Side-chain substitutions in a nanobody against a bacterial tRNA methyltransferase

Target, a bacterial tRNA methyltransferase: MSTNIDLRGVSCPTNFVKAKLALEDIETGEIARILLDDGEPVKNVPRSLKAEGHKLLGLKQAEEGHYVLELEKGAE

Starting nanobody, numbered sequentially along the chain: QLQLVESGGGLVQAGGSMRLSCAASGSIFVYYTGWHRQAPGKQRELVAAILGSVTEYDDSVKGRFTISRDNTKNTVYLQMNSLKVEDTAVYYCARANFAGDEPDYWGQGTQVTVSS

This is the structural model for those sequences.
């Protein structure tokens, strides 16, 4: 089961805070897909979530131009 | 295996311009891709990088260098203007998964020599 977290239209750092809160509601090892705008969000949110201990699996760009970050919820 | 091949280096007079190209054998589109340089006796340093629409530059090259990308050719460019002798270095193309990561892939490098 994967969880989608839509952060499009949300600027840094509020988007990171929202991602962090949403990830607290899922289990360690669960896959999340995080939708991010181009610009500062696609640069900073993945780095911040990696620093929180999550495993970044990859990044894809949707046809609409936004990005989808796939990650595995980290322990702790 | 991703391969990165730089081209366009050489000898140029100070104040001149040069464009470097980095051709990739695979996708660089969603990766933090850019240029590092290493002058003799110095450590390799980031020059410029691009991810999506975001570009980043070392302070020493801002306003003089421009990074760009052609996704249809899997190629990244570095346009270097107003070159200075201190820009003399081997320039390496590199790709990292995310901003702030160590690059996973490096090119072989291309020599840029700026003469006075």
């Amino acid at each position: 089961m994967s969880t989608n977290i839509d952060l499009r239209g949300v600027s840094c750092p509020t988007n990171f805070v929202k991602a962090k809160l949403a990830l607290e509601d899922i289990e360690t090892g669960e896959i999340a897909r995080i939708l991010l705008d181009d610009g500062e969000p696609v640069k900073n949110v993945p780095r911040s979530l990696k620093a929180e201990g999550h495993k970044l699996l990859g990044l894809k760009q949707a046809e609409e131009g936004h990005y989808v970050l796939e990650l595995e919820k980290g322990a702790e | 295996q991703l391969q990165l091949v730089e081209s366009g280096g050489g000898l140029v007079q100070a104040g001149g311009s040069m464009r470097l190209s980095c051709a990739a054998s695979g996708s660089i589109f969603v990766y933090y891709t850019g240029w590092h340089r290493q002058a003799p006796g110095k450590q390799r340093e980031l020059v410029a990088a691009i991810l999506g629409s975001v570009t980043e530059y070392d302070d020493s090259v801002k306003g003089r260098f421009t990074i760009s990308r052609d996704n249809t050719k899997n190629t990244v460019y570095l346009q270097m203007n107003s070159l200075k002798v201190e820009d003399t270095a081997v320039y390496y193309c590199a790709r990292a998964n995310f901003a702030g990561d160590e690059p996973d892939y490096w090119g072989q490098g291309t020599q840029v020599t700026v003469s006075s």

All structures and binding outcomes described here were computed rather than measured.

1. E56D, in CDR2, was expected to strengthen the complex. The binder's Glu56 had rested against target Lys43 and formed a salt bridge with it, and Asp56 did both as well. The shorter side chain may have held the charge with less flexibility, but the contacts alone did not explain the gain. This mutant became the template, the design on which further substitutions were made.

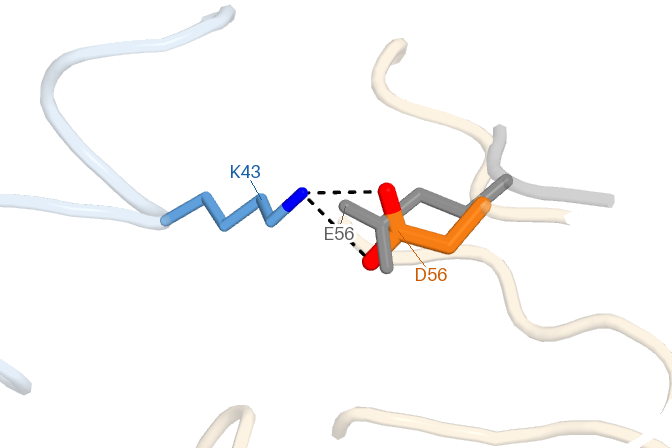
E56D beside target Lys43, with the old side chain in gray, the new one in orange and target residues in blue. Only one of the repeated predictions is pictured each time, with dashes for its possible hydrogen bonds; a bond that most other predictions lack is treated as absent in the text.

2. L51Y, also in CDR2, was predicted to disfavor binding strongly. Leu51 of the binder had made a hydrophobic contact with Val42 on a target helix. The mutant could not be placed reliably on the target, so crowding by the larger, more rigid ring was only a possible cause. Leu51 was kept.

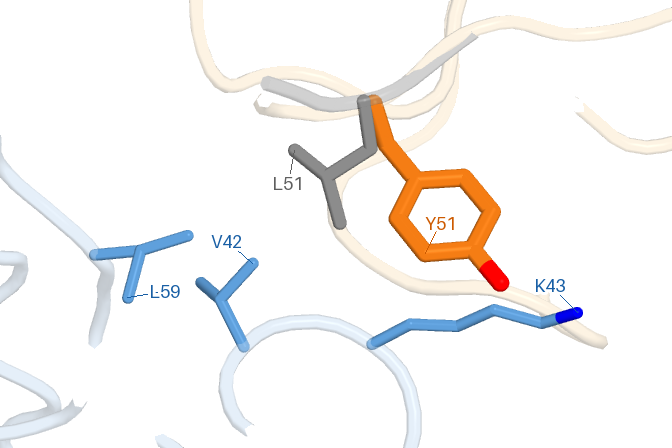
L51Y superimposed on the template's pose, with target Val42, Lys43 and Leu59.

3. Under V54A, modelled binding was greatly improved. In the template, Val54 of CDR2 lay against target Gly39. Alanine touched both Gly39 and Lys43, and the neighboring binder residue Thr55 gained a backbone hydrogen bond to Lys43. Removing the branched side chain probably let the loop settle closer to the helix. V54A was carried forward with E56D.

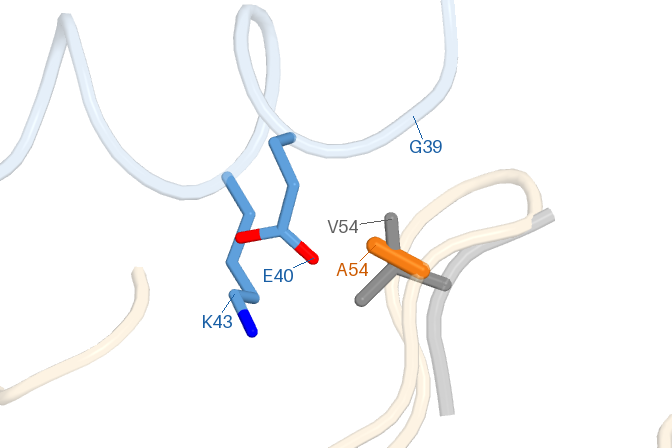
V54A with target Gly39, Glu40 and Lys43.

4. The F98V mutant had sharply reduced predicted binding. Phe98 of CDR3 had covered a largely nonpolar patch of the target, formed by the helix residue Pro46 and the strand residues Leu56, Gly58, Leu59 and Leu69. Valine reached only Leu56, apparently being too short to span the patch. Added packing between binder Asp101 and target Lys50 did not compensate, and Phe98 stayed.

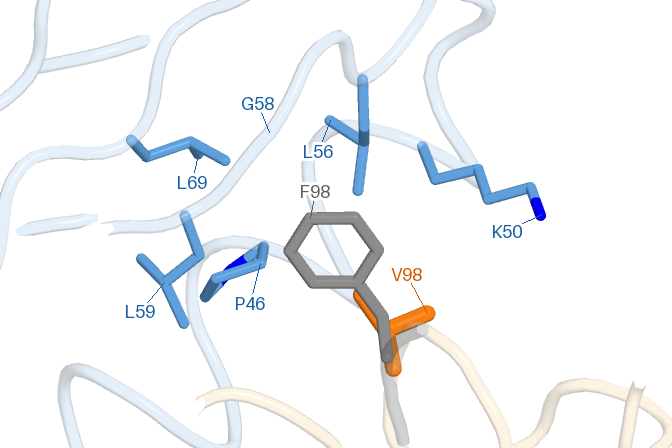
F98V with target Pro46, Lys50, Leu56, Gly58, Leu59 and Leu69.

5. Relative to the template, A99W was computed to bind far worse. Ala99 of CDR3 had only grazed target Lys43 and Arg47. Tryptophan lay against Arg47, and binder Leu51 gained contact with target Leu59. These additions did not account for the loss, although the bulky indole may have been hard to accommodate beside the helix. The substitution was dropped.

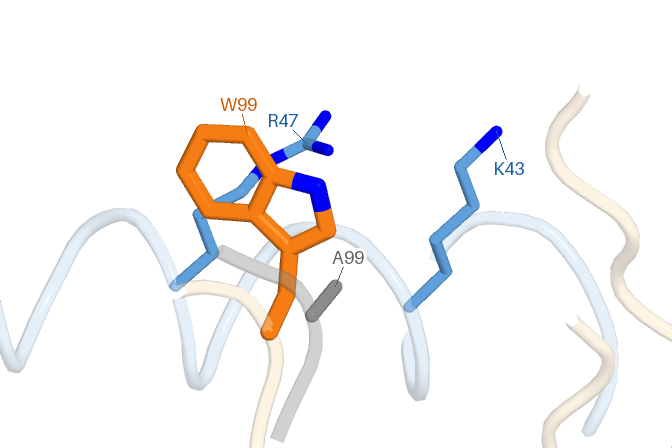
A99W with target Lys43 and Arg47.

6. F29G, in CDR1, was expected to stabilize the complex. The binder's Phe29 had leaned on target Gln61 and Tyr67, whereas glycine made only glancing contact with Tyr67. The ring's packing was evidently dispensable. Its removal may have eased the fit of the loop, though no new contact showed this. The template now carried F29G/V54A/E56D.

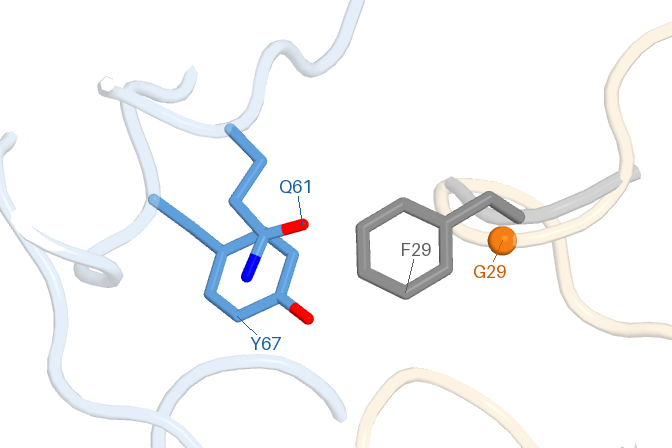
F29G with target Gln61 and Tyr67.

7. F98G was predicted to weigh heavily against binding. It removed the whole CDR3 side chain that had bridged target Pro46 and the strand surface around Leu59, and no dependable arrangement of the complex emerged. As with valine, the result suggested that the ring served as an anchor. The template was unchanged.

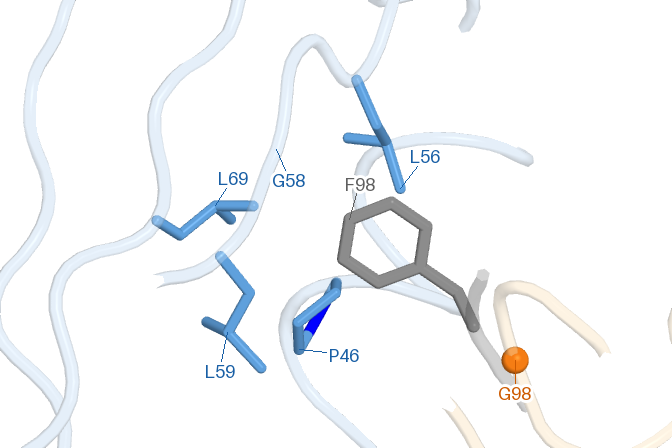
F98G superimposed on the template's pose, with target Pro46, Leu56, Gly58, Leu59 and Leu69.

8. With D101Y, computed binding was severely impaired. Asp101 of CDR3 had formed a salt bridge with target Lys50. Tyrosine lay against Lys50 and Leu56 of the target but offered no negative charge. The ion pair appeared to be worth more here than the extra packing, and Asp101 was retained.

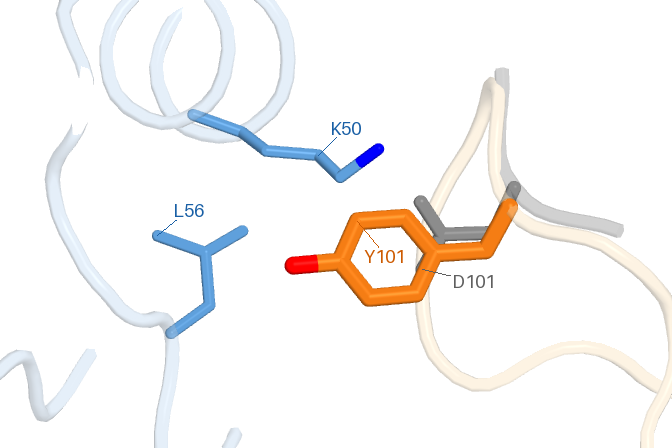
D101Y with target Lys50 and Leu56.

9. The A99D mutant lowered predicted binding by a wide margin. In place of alanine's faint contacts with target Lys43 and Arg47, aspartate met target Lys50 and Leu56 and formed a salt bridge with the lysine. Elsewhere, binder Asp56 paired with target Arg47 and binder Leu51 reached target Tyr67, while binder Tyr32 lost its packing on Lys43. Such scattered changes suggested a shift into a less favorable pose, despite the new ion pairs. Ala99 stayed.

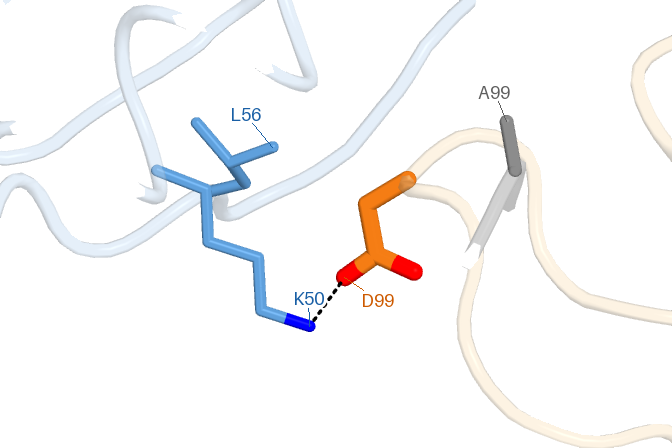
A99D with target Lys50 and Leu56, the template superimposed on the mutant's pose.

10. G29L was predicted to bind about as well as the template. Gly29 of the binder had scarcely reached target Tyr67, and leucine restored the contact with target Gln61 that phenylalanine had once made. Since neither larger residue outperformed glycine, packing at this spot seemed to offer little net benefit. Glycine was kept.

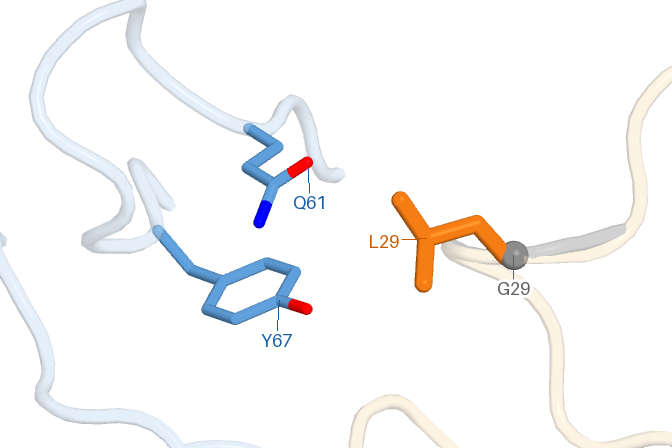
G29L with target Gln61 and Tyr67.

11. F98W was expected to leave the strength of the complex essentially unchanged. Tryptophan covered the same target residues as phenylalanine, namely Pro46, Leu56, Gly58, Leu59 and Leu69, although the backbone hydrogen bond from binder Thr55 to target Lys43 was lost. Another broad aromatic face thus appeared able to serve the patch. With no advantage in the exchange, Phe98 remained.

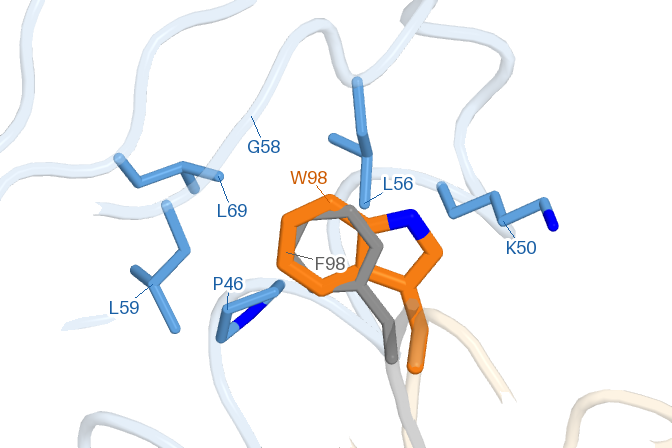
F98W with target Pro46, Lys50, Leu56, Gly58, Leu59 and Leu69.

12. F98H strongly disfavored binding in the model. Of the target patch, histidine retained only Leu56. Binder Ala99 and Asp101 gained packing on target Lys43 and Lys50, respectively, while binder Tyr32 lost its hold on Lys43. Aromatic character alone seemed insufficient, presumably because imidazole is smaller and more polar than a phenyl ring. The mutant was set aside.

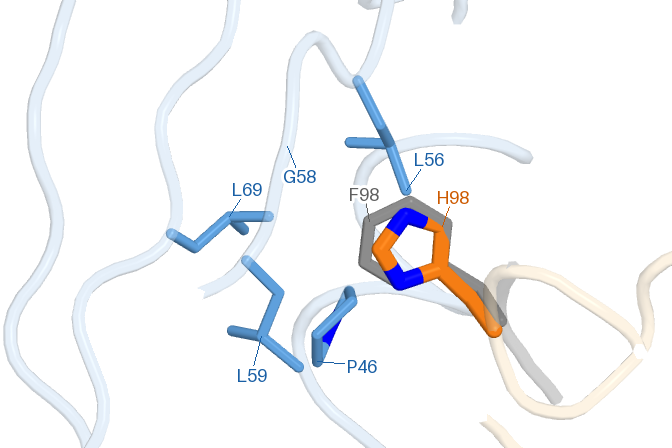
F98H with target Pro46, Leu56, Gly58, Leu59 and Leu69.

13. Under F98L, predicted binding was greatly impaired. Leucine preserved the hydrophobic character of this CDR3 position, yet it too engaged only target Leu56 and gave up the packing on Pro46, Gly58, Leu59 and Leu69. Taken with the earlier substitutions, this pointed to a need for a broad, flat and largely nonpolar side chain. The template kept Phe98.

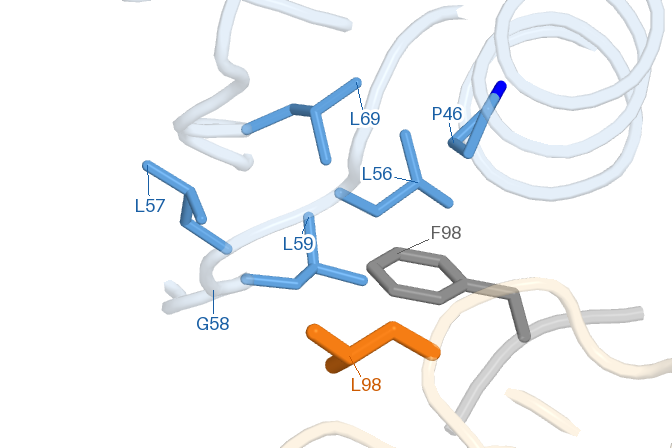
F98L with target Pro46, Leu56, Leu57, Gly58, Leu59 and Leu69.

14. The Y32G mutant showed a large drop in computed binding. Tyr32 of CDR1 had rested on target Lys43, and with glycine there the nanobody had no trustworthy placement. An aromatic ring can shelter the aliphatic stem of a lysine, and this one may have steadied Lys43 for its contacts with CDR2. Tyr32 was retained.

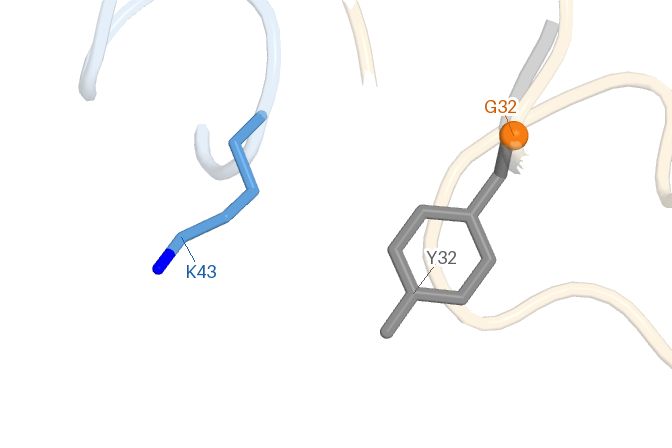
Y32G with target Lys43.

15. Compared with the template, L51D was expected to bind much more weakly. Binder Leu51 by now only brushed target Val42, Lys43 and Leu59, yet the aspartate mutant yielded no reliable pose. A charge may have been costly in these partly nonpolar surroundings. Together with L51Y, the result suggested that both size and polarity mattered, and leucine stayed.

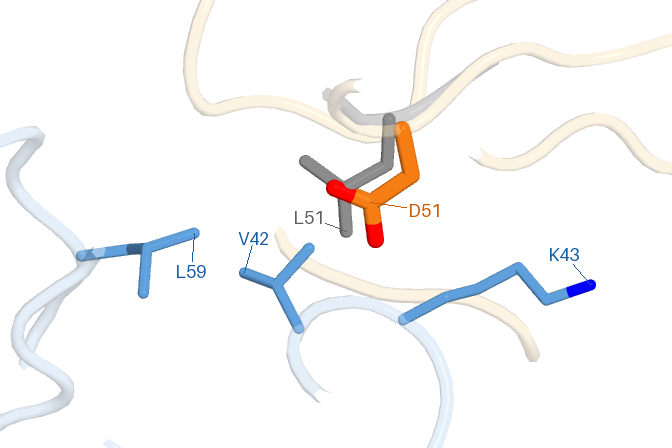
L51D superimposed on the template's pose, with target Val42, Lys43 and Leu59.

16. A54I, in CDR2, was predicted to be highly unfavorable to binding. Alanine had touched target Gly39 and Lys43, whereas isoleucine touched Gly39 and Glu40. Lys43 also lost the packing of binder Tyr32 and the backbone hydrogen bond from binder Thr55. Like valine, this branched residue probably held the loop away from the helix. Ala54 was kept.

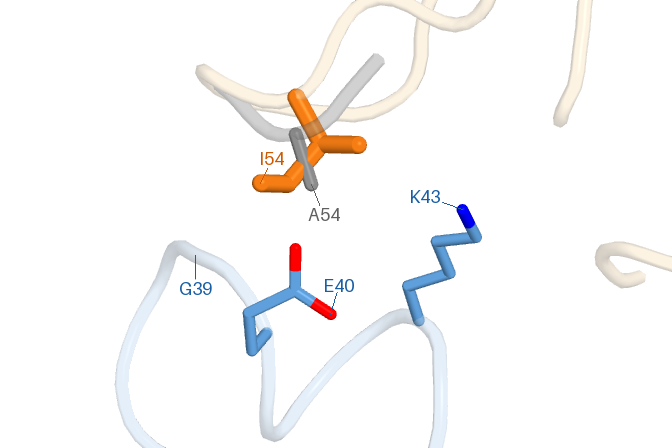
A54I with target Gly39, Glu40 and Lys43.

17. With A99S, modelled binding was impaired, though less than with tryptophan or aspartate. Serine formed a hydrogen bond to target Arg47, which alanine had only skimmed along with Lys43. That bond may not have repaid the cost of removing water from the hydroxyl group. Alanine, the smallest residue tried at this binder position, remained.

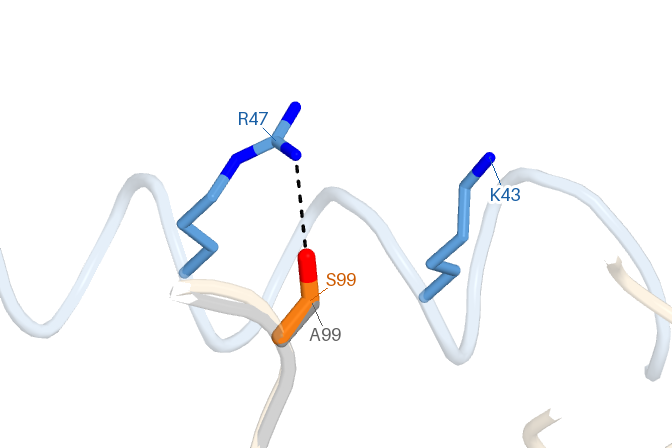
A99S with target Lys43 and Arg47.

18. The S53V mutant had reduced predicted binding. Ser53 of CDR2 had hydrogen-bonded to Asp38, in a target loop, through both backbone and side chain. Valine kept the backbone bond and lay against Asp38 but had no hydroxyl to offer, which probably contributed to the decline. Binder Tyr32 also lost its packing on target Lys43. Ser53 was retained.

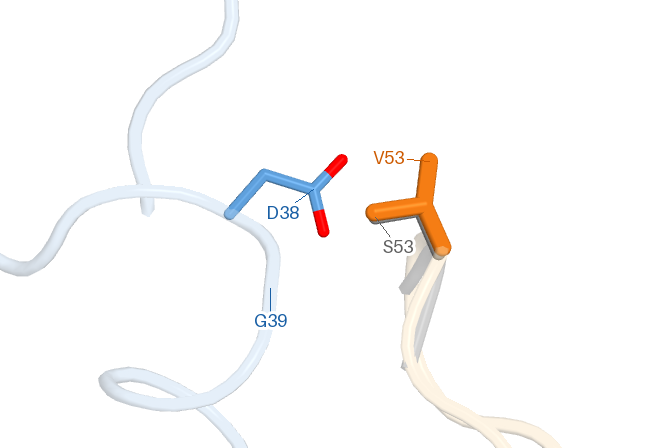
S53V with target Asp38 and Gly39.

The best design of the series was F29G/V54A/E56D. It was predicted to bind far better than the starting nanobody, and its interface was modelled with confidence.

Final sequence: QLQLVESGGGLVQAGGSMRLSCAASGSIGVYYTGWHRQAPGKQRELVAAILGSATDYDDSVKGRFTISRDNTKNTVYLQMNSLKVEDTAVYYCARANFAGDEPDYWGQGTQVTVSS

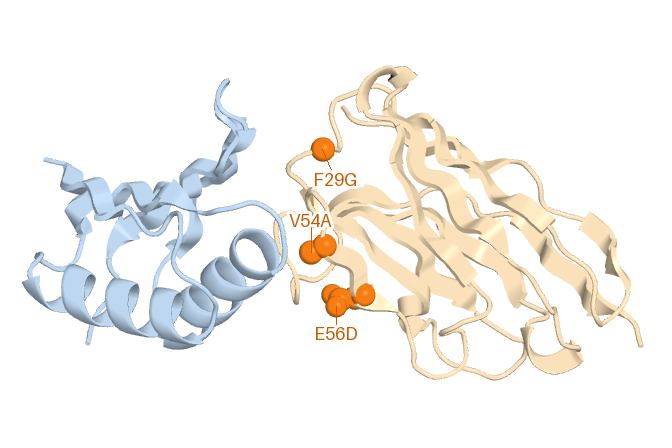
The whole final complex, with the target in pale blue, the binder in pale orange and the side chains that differ from the start as orange spheres.

The predictions favored a binder that covered the target's nonpolar patch of Pro46, Leu56, Gly58, Leu59 and Leu69 with a large aromatic residue at position 98. Phenylalanine and tryptophan served about equally, whereas glycine, valine, leucine and histidine fell far short. The lysines of the target helix were best met by aspartates, with binder Asp101 opposite Lys50 and binder Asp56 opposite Lys43.

Target Lys43 was further held by the binder's Tyr32 ring, Thr55 backbone and Ala54, a position where a small side chain did much better than a branched one. Nearby, the models preferred a hydroxyl at binder position 53 for target Asp38, and leucine over tyrosine or aspartate at 51. Binder Val30 lay against target Leu59, Lys60 and Tyr67 but was never varied, while position 29 needed no side chain and fared worse with phenylalanine.

The changes to avoid, on these predictions, were shrinking the ring at 98 or removing it at 32, giving up the charge at 101, and enlarging Ala54 or Ala99. At position 99, new packing, a new salt bridge and a new hydrogen bond each came with weaker computed binding, so an added contact was no guarantee of a better fit.